# Fitting a minibinder to a bacterial MaoC-like protein

The target was a bacterial MaoC-like domain-containing protein, and the sequence used may be just one domain of it.

Target sequence: MNAFSELMGVELGPTSWLDVTQERIDAFAAATEDPQWIHTDPERAAGGPFGTTIAHGFLTLSLCVPMLYELMLPGGGMVVNYGVNKVRFPAPVPSGSRIRGRFRVMSAEGTDTGTRVTIEAVIEREGVEKPVCVAELAVLSVS

The design it was paired with was a helical minibinder of 94 residues.

Starting binder: SKVVEELLLRAAQLILEILGRNKGNKKAIKKARKLIKEIGKDPMKVAKRLKNIAEKFLEKNKGKDSSDVREMRRIARFLRIMIKVLEKKQREQQ

Here is the predicted structure of the unmutated complex.
Amino acid sequence: MNAFSELMGVELGPTSWLDVTQERIDAFAAATEDPQWIHTDPERAAGGPFGTTIAHGFLTLSLCVPMLYELMLPGGGMVVNYGVNKVRFPAPVPSGSRIRGRFRVMSAEGTDTGTRVTIEAVIEREGVEKPVCVAELAVLSVS
Amino acid sequence: SKVVEELLLRAAQLILEILGRNKGNKKAIKKARKLIKEIGKDPMKVAKRLKNIAEKFLEKNKGKDSSDVREMRRIARFLRIMIKVLEKKQREQQ
């Protein structure tokens, strides 16, 4: 069952606010072997260019996944990431921030195994007008 | 459309599963079962009434963080989206 073809041109979201904690940042740093001090060392980051630790850009991008699942029916099939056509990180995500997403289905093309979907994503940070991530996601929806 | 009808049926079935796992929902279960029969006739009405059932469950369980509450919240949000889709389709036919 494929909802995406019915969602063409409909703006989805905003999702619930999601906390970007230092614990979450540290877990991502460990998993990706990117423990750079701007992400993982609050004492040093306090004197750094951002005044605090910040999330990895790719952590912010990765959090689109739970945001998209928030907008789907439970058990509604499998969504497989198969690409990112483009992404920008216009503003940083300081530790302790709350973020949420707005999405728009740009294309949905049926295939033998599922639906190929392109989704525009804009991730915003609470209290800040400039987005923290702007992306075009490419996913395969398998029922 | 047939896709919308299938999505509403799935939402109704998920609602029934959640209501059945939780006490005090006999009236809501009866309503949801009746609505399933009406999906093909009036999908807008069905979507709105299923949304109301889901929202009442969420209000009764306010502050609770269970898998059933999280799932029902997703269903309610999905039904709001489906109502927007159906409203858009209705406007395009005028």

The site on the target spanned two segments. One ran from the N-terminus through a short helix containing E6, then along a loop from M8 to S16. The other comprised the helical residues Y69, E70 and L71, followed by the loop residues M72, L73 and P74. The binder faced this surface with helices 1 and 4.

All structures here were predicted, and each binding outcome was computed from them rather than measured. Each round made substitutions in the baseline, the best design up to that point, and was judged against it.

## Round 1: E6D, L7R and F78I

On binder helix 1, E6 and L7 touched target M1, with L7 also reaching target A3. On helix 4, F78 lay against target L73.

With E6D, L7R and F78I together, predicted binding was much weaker, and the baseline stayed. The variant could not be placed reliably on the target. Putting a charged arginine into a nonpolar contact may have been costly, but the three effects could not be separated.

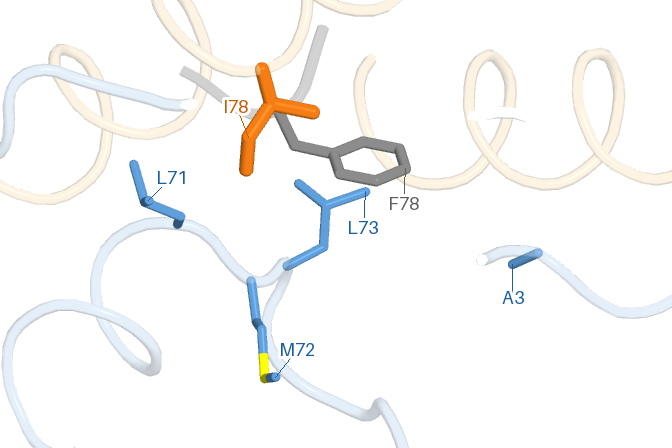
Binder F78I beside target A3, L71, M72 and L73, with the old side chain in gray, the new one in orange and target residues in blue. Dashes in these pictures mark polar contacts in a single prediction; a bond that most other predictions lack is treated as absent in the text.

## Round 2: L7N, R74M and K89F

Besides the nonpolar contact at binder L7, these substitutions altered polar ones on helix 4. R74 hydrogen-bonded to the backbone of target Y69 and M72, while K89 formed a salt bridge with target E6.

The modelled interaction got far weaker, so the set was dropped. No trustworthy arrangement emerged. Methionine has much of arginine's reach but cannot donate side-chain hydrogen bonds, making R74M one plausible cause.

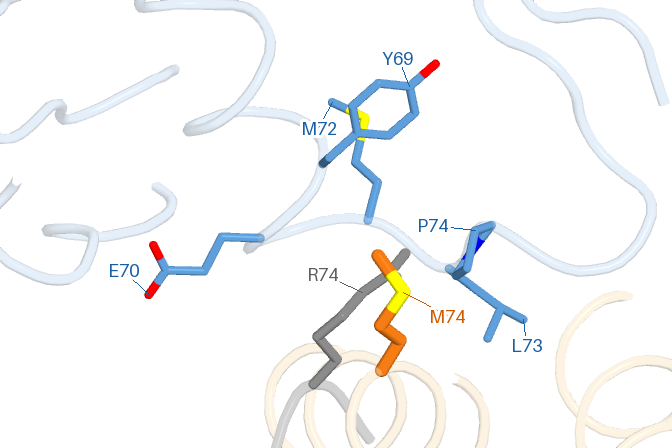
Binder R74M with target Y69, E70, M72, L73 and P74.

## Round 3: E71N, F78Y and V85A

All three positions lay on binder helix 4. E71 rested against target P74, F78 covered target L73, and V85 only grazed target E6, L7 and V10.

The predicted effect was strongly negative, and nothing was kept. The binder's position was too uncertain to read contacts from. A tyrosine hydroxyl might sit poorly among nonpolar groups, though the lost charge or the shortened valine could also have mattered.

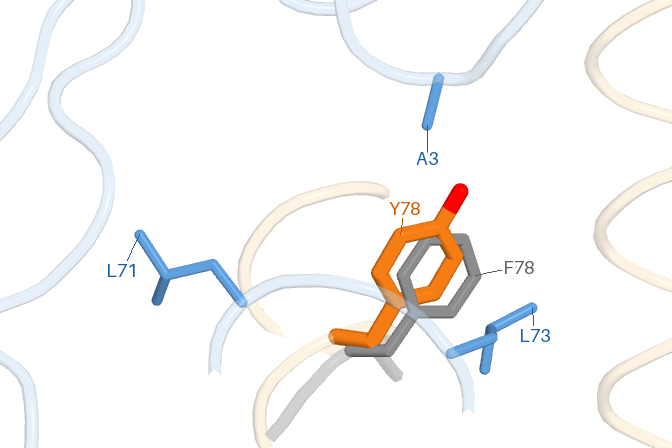
Binder F78Y near target A3, L71 and L73.

## Round 4: K31L, R77N and K84R

Binder K31, on helix 2, and K84, on helix 4, had no consistent target contacts. R77 had a salt bridge with target E70, a hydrogen bond to the backbone of P14, and contact with T15 and L71.

Predicted binding became much stronger, and all three substitutions entered the baseline. The shorter N77 hydrogen-bonded to the backbone of target E70 and still touched L71. R84 lay along target V10 and hydrogen-bonded to the backbone of E11 and G13, while L31 stayed off the interface. Nearby, binder V85 and K88 picked up contacts with target V10 and G9, respectively.

Arginine's branched tip can donate hydrogen bonds to neighbouring backbone carbonyls, so R84 may have fastened helix 4 to the loop. Its share of the gain was not isolated.

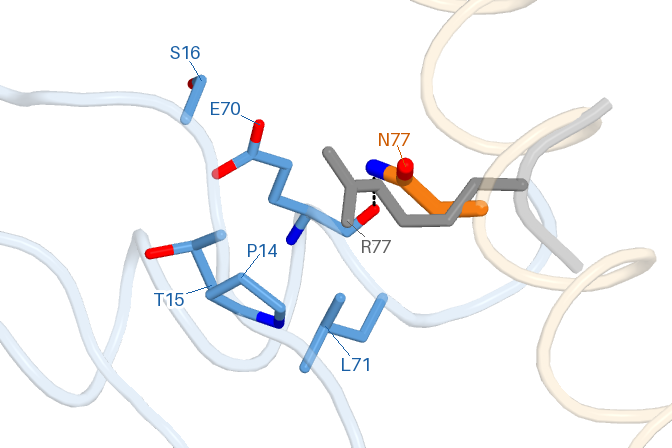
Binder R77N among target P14, T15, S16, E70 and L71.

## Round 5: R10I, R74W and R84F

Here three binder arginines became hydrophobic residues. R10 had leaned on target L73. R74 had bonded to the backbone of target Y69, M72 and L73, and R84 to that of E11 and G13.

This combination was expected to hurt badly and was discarded. The prediction settled on no dependable binding mode. Bulky rings probably made poor replacements for flexible hydrogen-bond donors, and the binder also lost considerable positive charge against an acidic site.

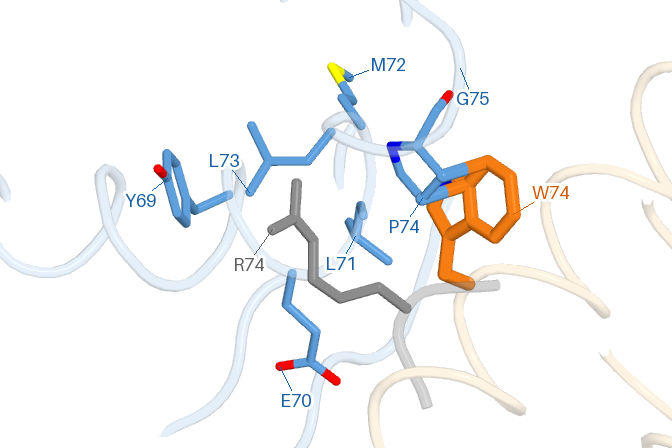
Binder R74W beside the target stretch from Y69 to G75.

## Round 6: V4R, R74M and I75L

Binder V4, on helix 1, touched target E6. On helix 4, R74 held the target backbone around M72, and I75 sat against target L73 and P74.

Binding was predicted to be far weaker, leaving the baseline unchanged. R4 gained a salt bridge with target E6. M74 still touched target E70 and P74 but made none of the arginine's hydrogen bonds, and both L75 and binder L14 lost contact with target L73. The new charge pair apparently could not make up for a looser hold on that loop.

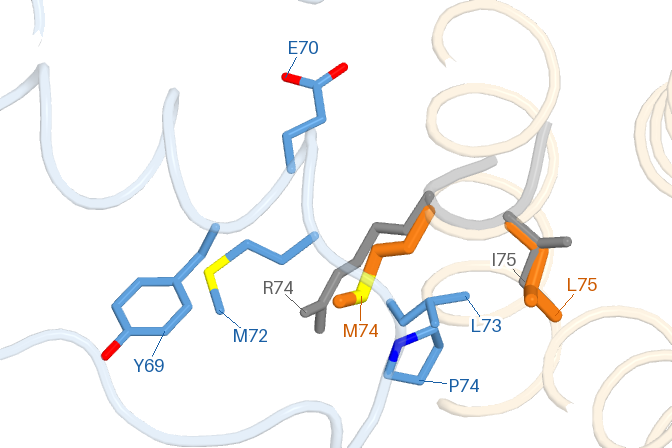
Binder R74M and I75L with target Y69, E70, M72, L73 and P74.

## Round 7: E6R, A11V and I81Q

On binder helix 1, E6 touched target M1 and A11 just brushed target L73. On helix 4, I81 nestled against target L12 and L71.

The set was predicted to be very harmful and was not carried forward. Its placement on the target was unreliable. Glutamine would have brought a polar amide between leucines, a possible penalty, although the charge reversal and the bulkier valine were also suspects.

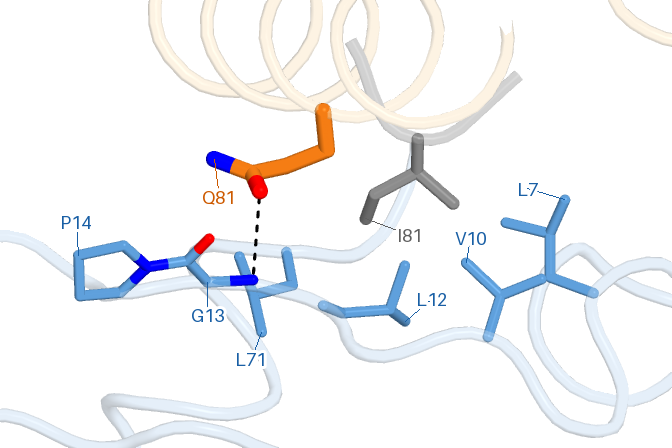
Binder I81Q among target L7, V10, L12, G13, P14 and L71.

## Round 8: L7Q, N52A and F78V

Binder L7 touched target A3, and F78 lay on target L73. N52, on helix 3, had no regular partner on the target.

The modelled interaction got stronger, and this variant became the baseline. V78 reached both target M72 and L73, Q7 only skimmed L73, and A52 remained off the interface. Helix 1 traded contacts: binder S1 hydrogen-bonded to target E6 and V3 reached target A3, while binder V4 and E6 lost theirs.

The compact valine may have let helix 4 settle closer. However, the similar isoleucine had been part of a much weaker prediction in round 1, so the accompanying substitutions could have been decisive.

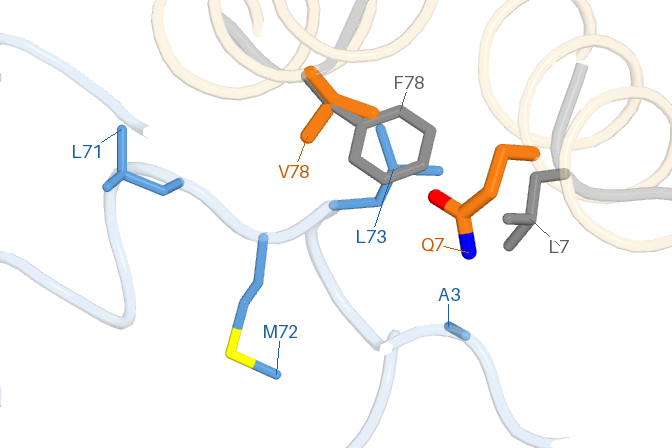
Binder F78V and L7Q near target A3, L71, M72 and L73.

## Round 9: R73Q, I75L and K89L

Along binder helix 4, R73 made glancing contact with target S16, I75 touched target L73, and K89 paired with target E6.

Predicted binding fell sharply, and the baseline stood. No convincing complex was obtained. I75L had now appeared in two unfavourable sets, hinting that isoleucine's branching suited target L73, but removing positive charges was another possible explanation.

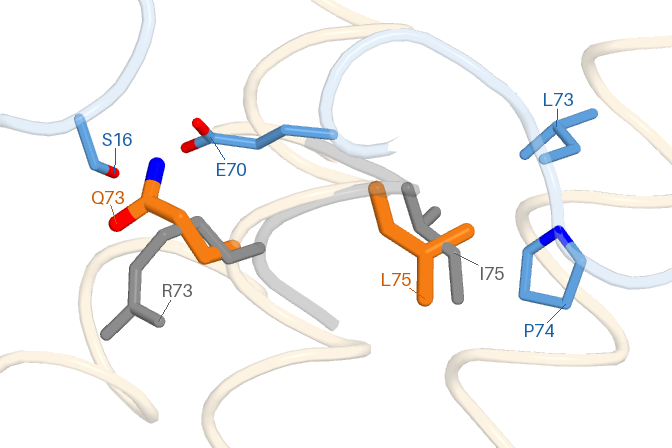
Binder I75L and R73Q with target S16, E70, L73 and P74.

## Round 10: E71D

Binder E71, on helix 4, rested on target P74. Aspartate kept its negative charge on a side chain one carbon shorter.

This substitution was predicted to be helpful and joined the baseline. D71 touched the same proline, so the contacts did not explain the gain. Perhaps the shorter side chain fitted beside the ring more easily.

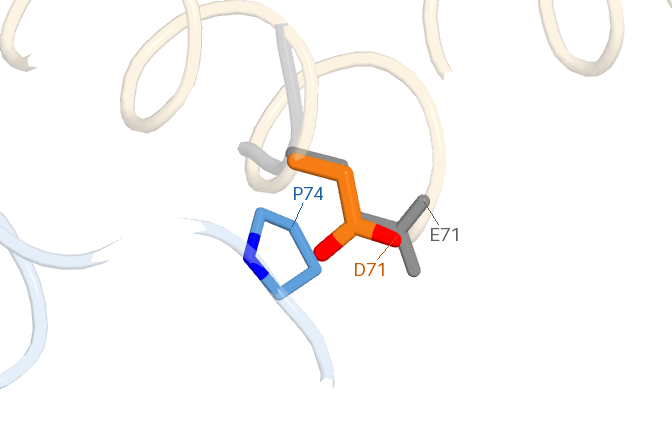
Binder E71D next to target P74.

## Round 11: R10Y

Binder R10 extended from helix 1 to target L73. Tyrosine exchanged its flexible, charged side chain for an aromatic ring with a hydroxyl.

The predicted effect was negative, so arginine stayed. Y10 kept the contact with target L73, added G75 and hydrogen-bonded to the backbone of P74. Binder A11 and R80 gained contacts too. None of that accounted for the decline, which may instead have reflected the lost positive charge.

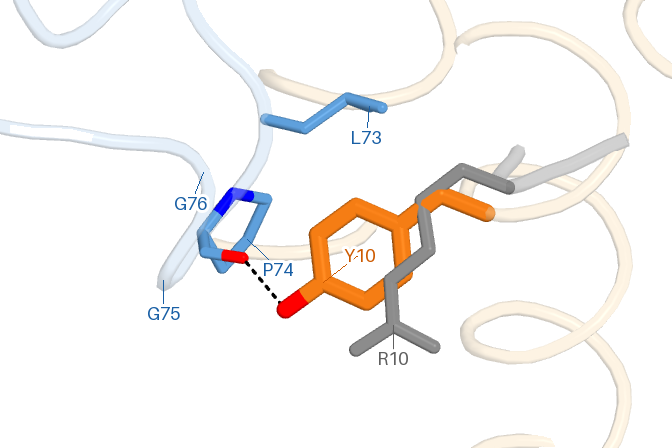
Binder R10Y beside target L73, P74, G75 and G76.

## Round 12: R73M, R74Y and N77W

These substitutions clustered on binder helix 4. R73 was at the fringe, near target S16, and R74 bonded to the target backbone at Y69, M72 and L73. N77 hydrogen-bonded to both the backbone and side chain of target E70.

The modelled interaction weakened greatly, and the variant was set aside. Its docking was left unresolved. Large aromatic groups probably crowded this patch while disrupting its hydrogen bonds.

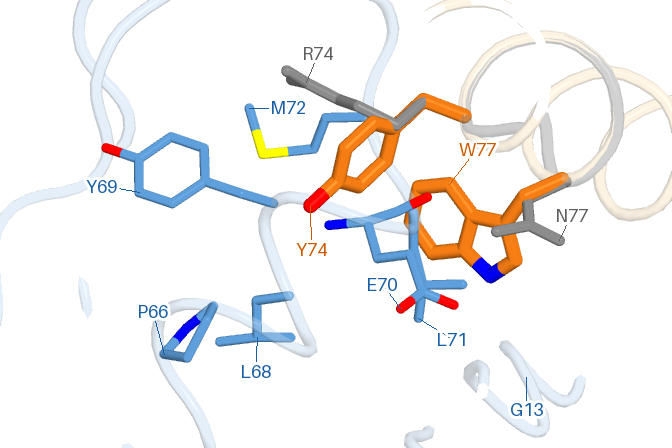
Binder R74Y and N77W, with the variant laid onto the earlier design's pose, near target G13, P66 and L68 through M72.

## Round 13: K89Q

Binder K89, toward the end of helix 4, formed a salt bridge with target E6. Glutamine offered a polar but uncharged replacement.

The substitution was predicted to be harmless but brought no clear gain, so the baseline kept lysine. Q89 made only marginal contact with target E6. The salt bridge thus seemed dispensable, as can happen when water competes for charges at an interface's edge.

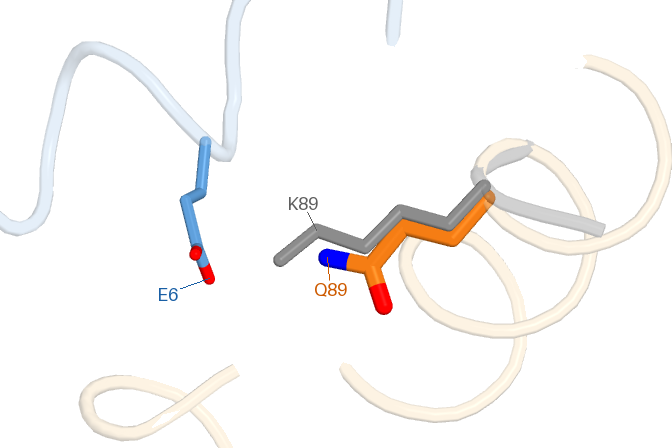
Binder K89Q and target E6.

## Round 14: R10M, L14I and R84Y

On binder helix 1, R10 touched target L73, and L14 touched both L73 and P74. On helix 4, R84 lay over target V10 and bonded to the backbone of E11 and G13.

Together these were expected to hurt considerably, and none was retained. M10 touched target L73 and G76, while I14 kept only P74. Y84 stayed on target V10 without the backbone hydrogen bonds, and binder K88 lost target G9. Fresh contacts from binder Q7 and A11 to target L73 apparently did not compensate.

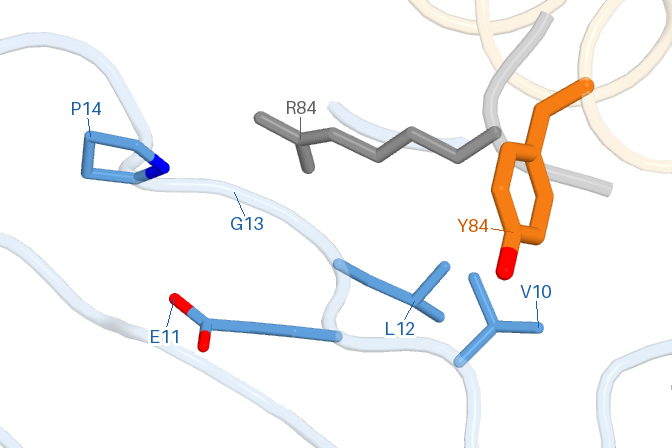
Binder R84Y along target V10, E11, L12, G13 and P14.

## Round 15: R84W

This time binder R84, with its bonds to the backbone of target E11 and G13, was replaced on its own.

Predicted binding was weaker, and the baseline held. W84 still touched target V10, but the hydrogen bonds vanished. Binder V85 and K88 also lost their contacts with the loop, although R80 picked up a bond to the backbone of target G13. This suggested that arginine's polar tip mattered beyond simply covering V10, consistent with the phenylalanine and tyrosine variants.

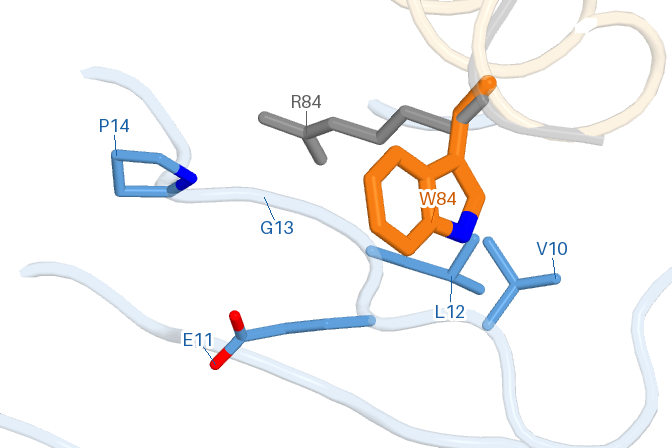
Binder R84W along the target loop from V10 to P14.

## Round 16: D71N, K88S and K89F

Each substitution removed a charge from binder helix 4. D71 had rested on target P74, K88 on target G9, and K89 had paired with target E6.

The modelled interaction got weaker, and the set was rejected. N71 kept the proline contact, S88 merely brushed target V10, and F89 lay against target E6 without a salt bridge. Since round 13 had tolerated losing that bridge, likelier causes were the shorter reach at 88, the neutral residue at 71 or the ring at 89.

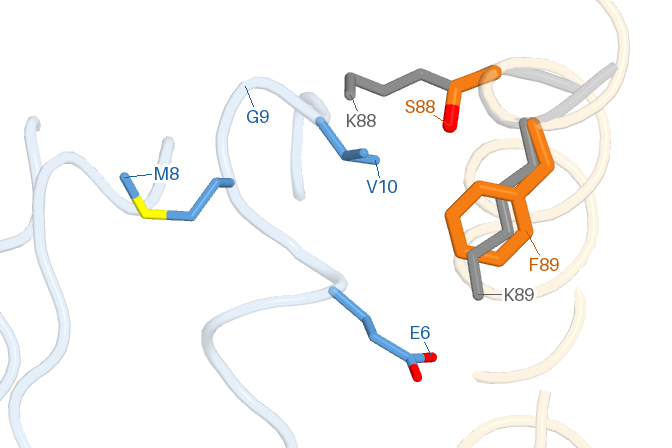
Binder K88S and K89F near target E6, M8, G9 and V10.

## What this target wants

The best design was the baseline from round 10, carrying L7Q, K31L, N52A, E71D, R77N, F78V and K84R. Its predicted binding was much stronger than the starting design's, and its interface was modelled with confidence.

Final binder: SKVVEEQLLRAAQLILEILGRNKGNKKAIKLARKLIKEIGKDPMKVAKRLKAIAEKFLEKNKGKDSSDVRDMRRIANVLRIMIRVLEKKQREQQ

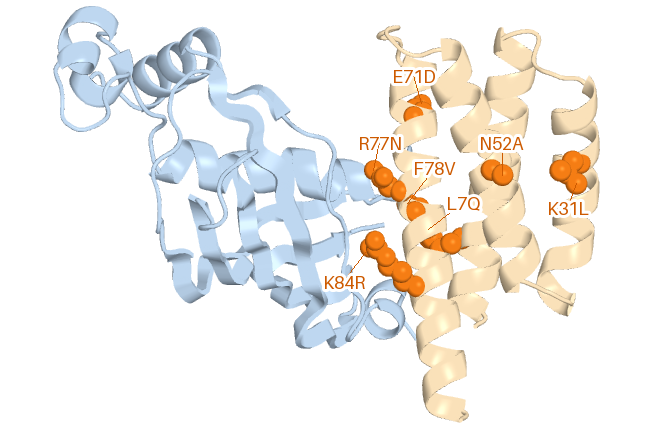
The final complex, with the target in pale blue, the binder in pale orange and side chains that differ from the start as orange spheres.

The predictions favoured a helix 4 that hydrogen-bonded to the target's backbone. Binder R84 held target E11 and G13, R74 held Y69, M72 and L73, and N77 held E70. Arginine at 84 was supported by a single substitution, whereas the evidence at 74 and 77 came from combinations.

Around those bonds, the preferred design used aliphatic side chains. Binder L14, I75 and V78 gathered around target L73, I81 met L12 and L71, and V85 met V10. Single substitutions also favoured aspartate over glutamate at binder position 71, and arginine over tyrosine at 10. The salt bridge from binder K89 appeared optional.

The predictions argued chiefly against replacing the binder's interface arginines at 10, 74 and 84 with aromatic or nonpolar residues, even when the replacement still touched the target.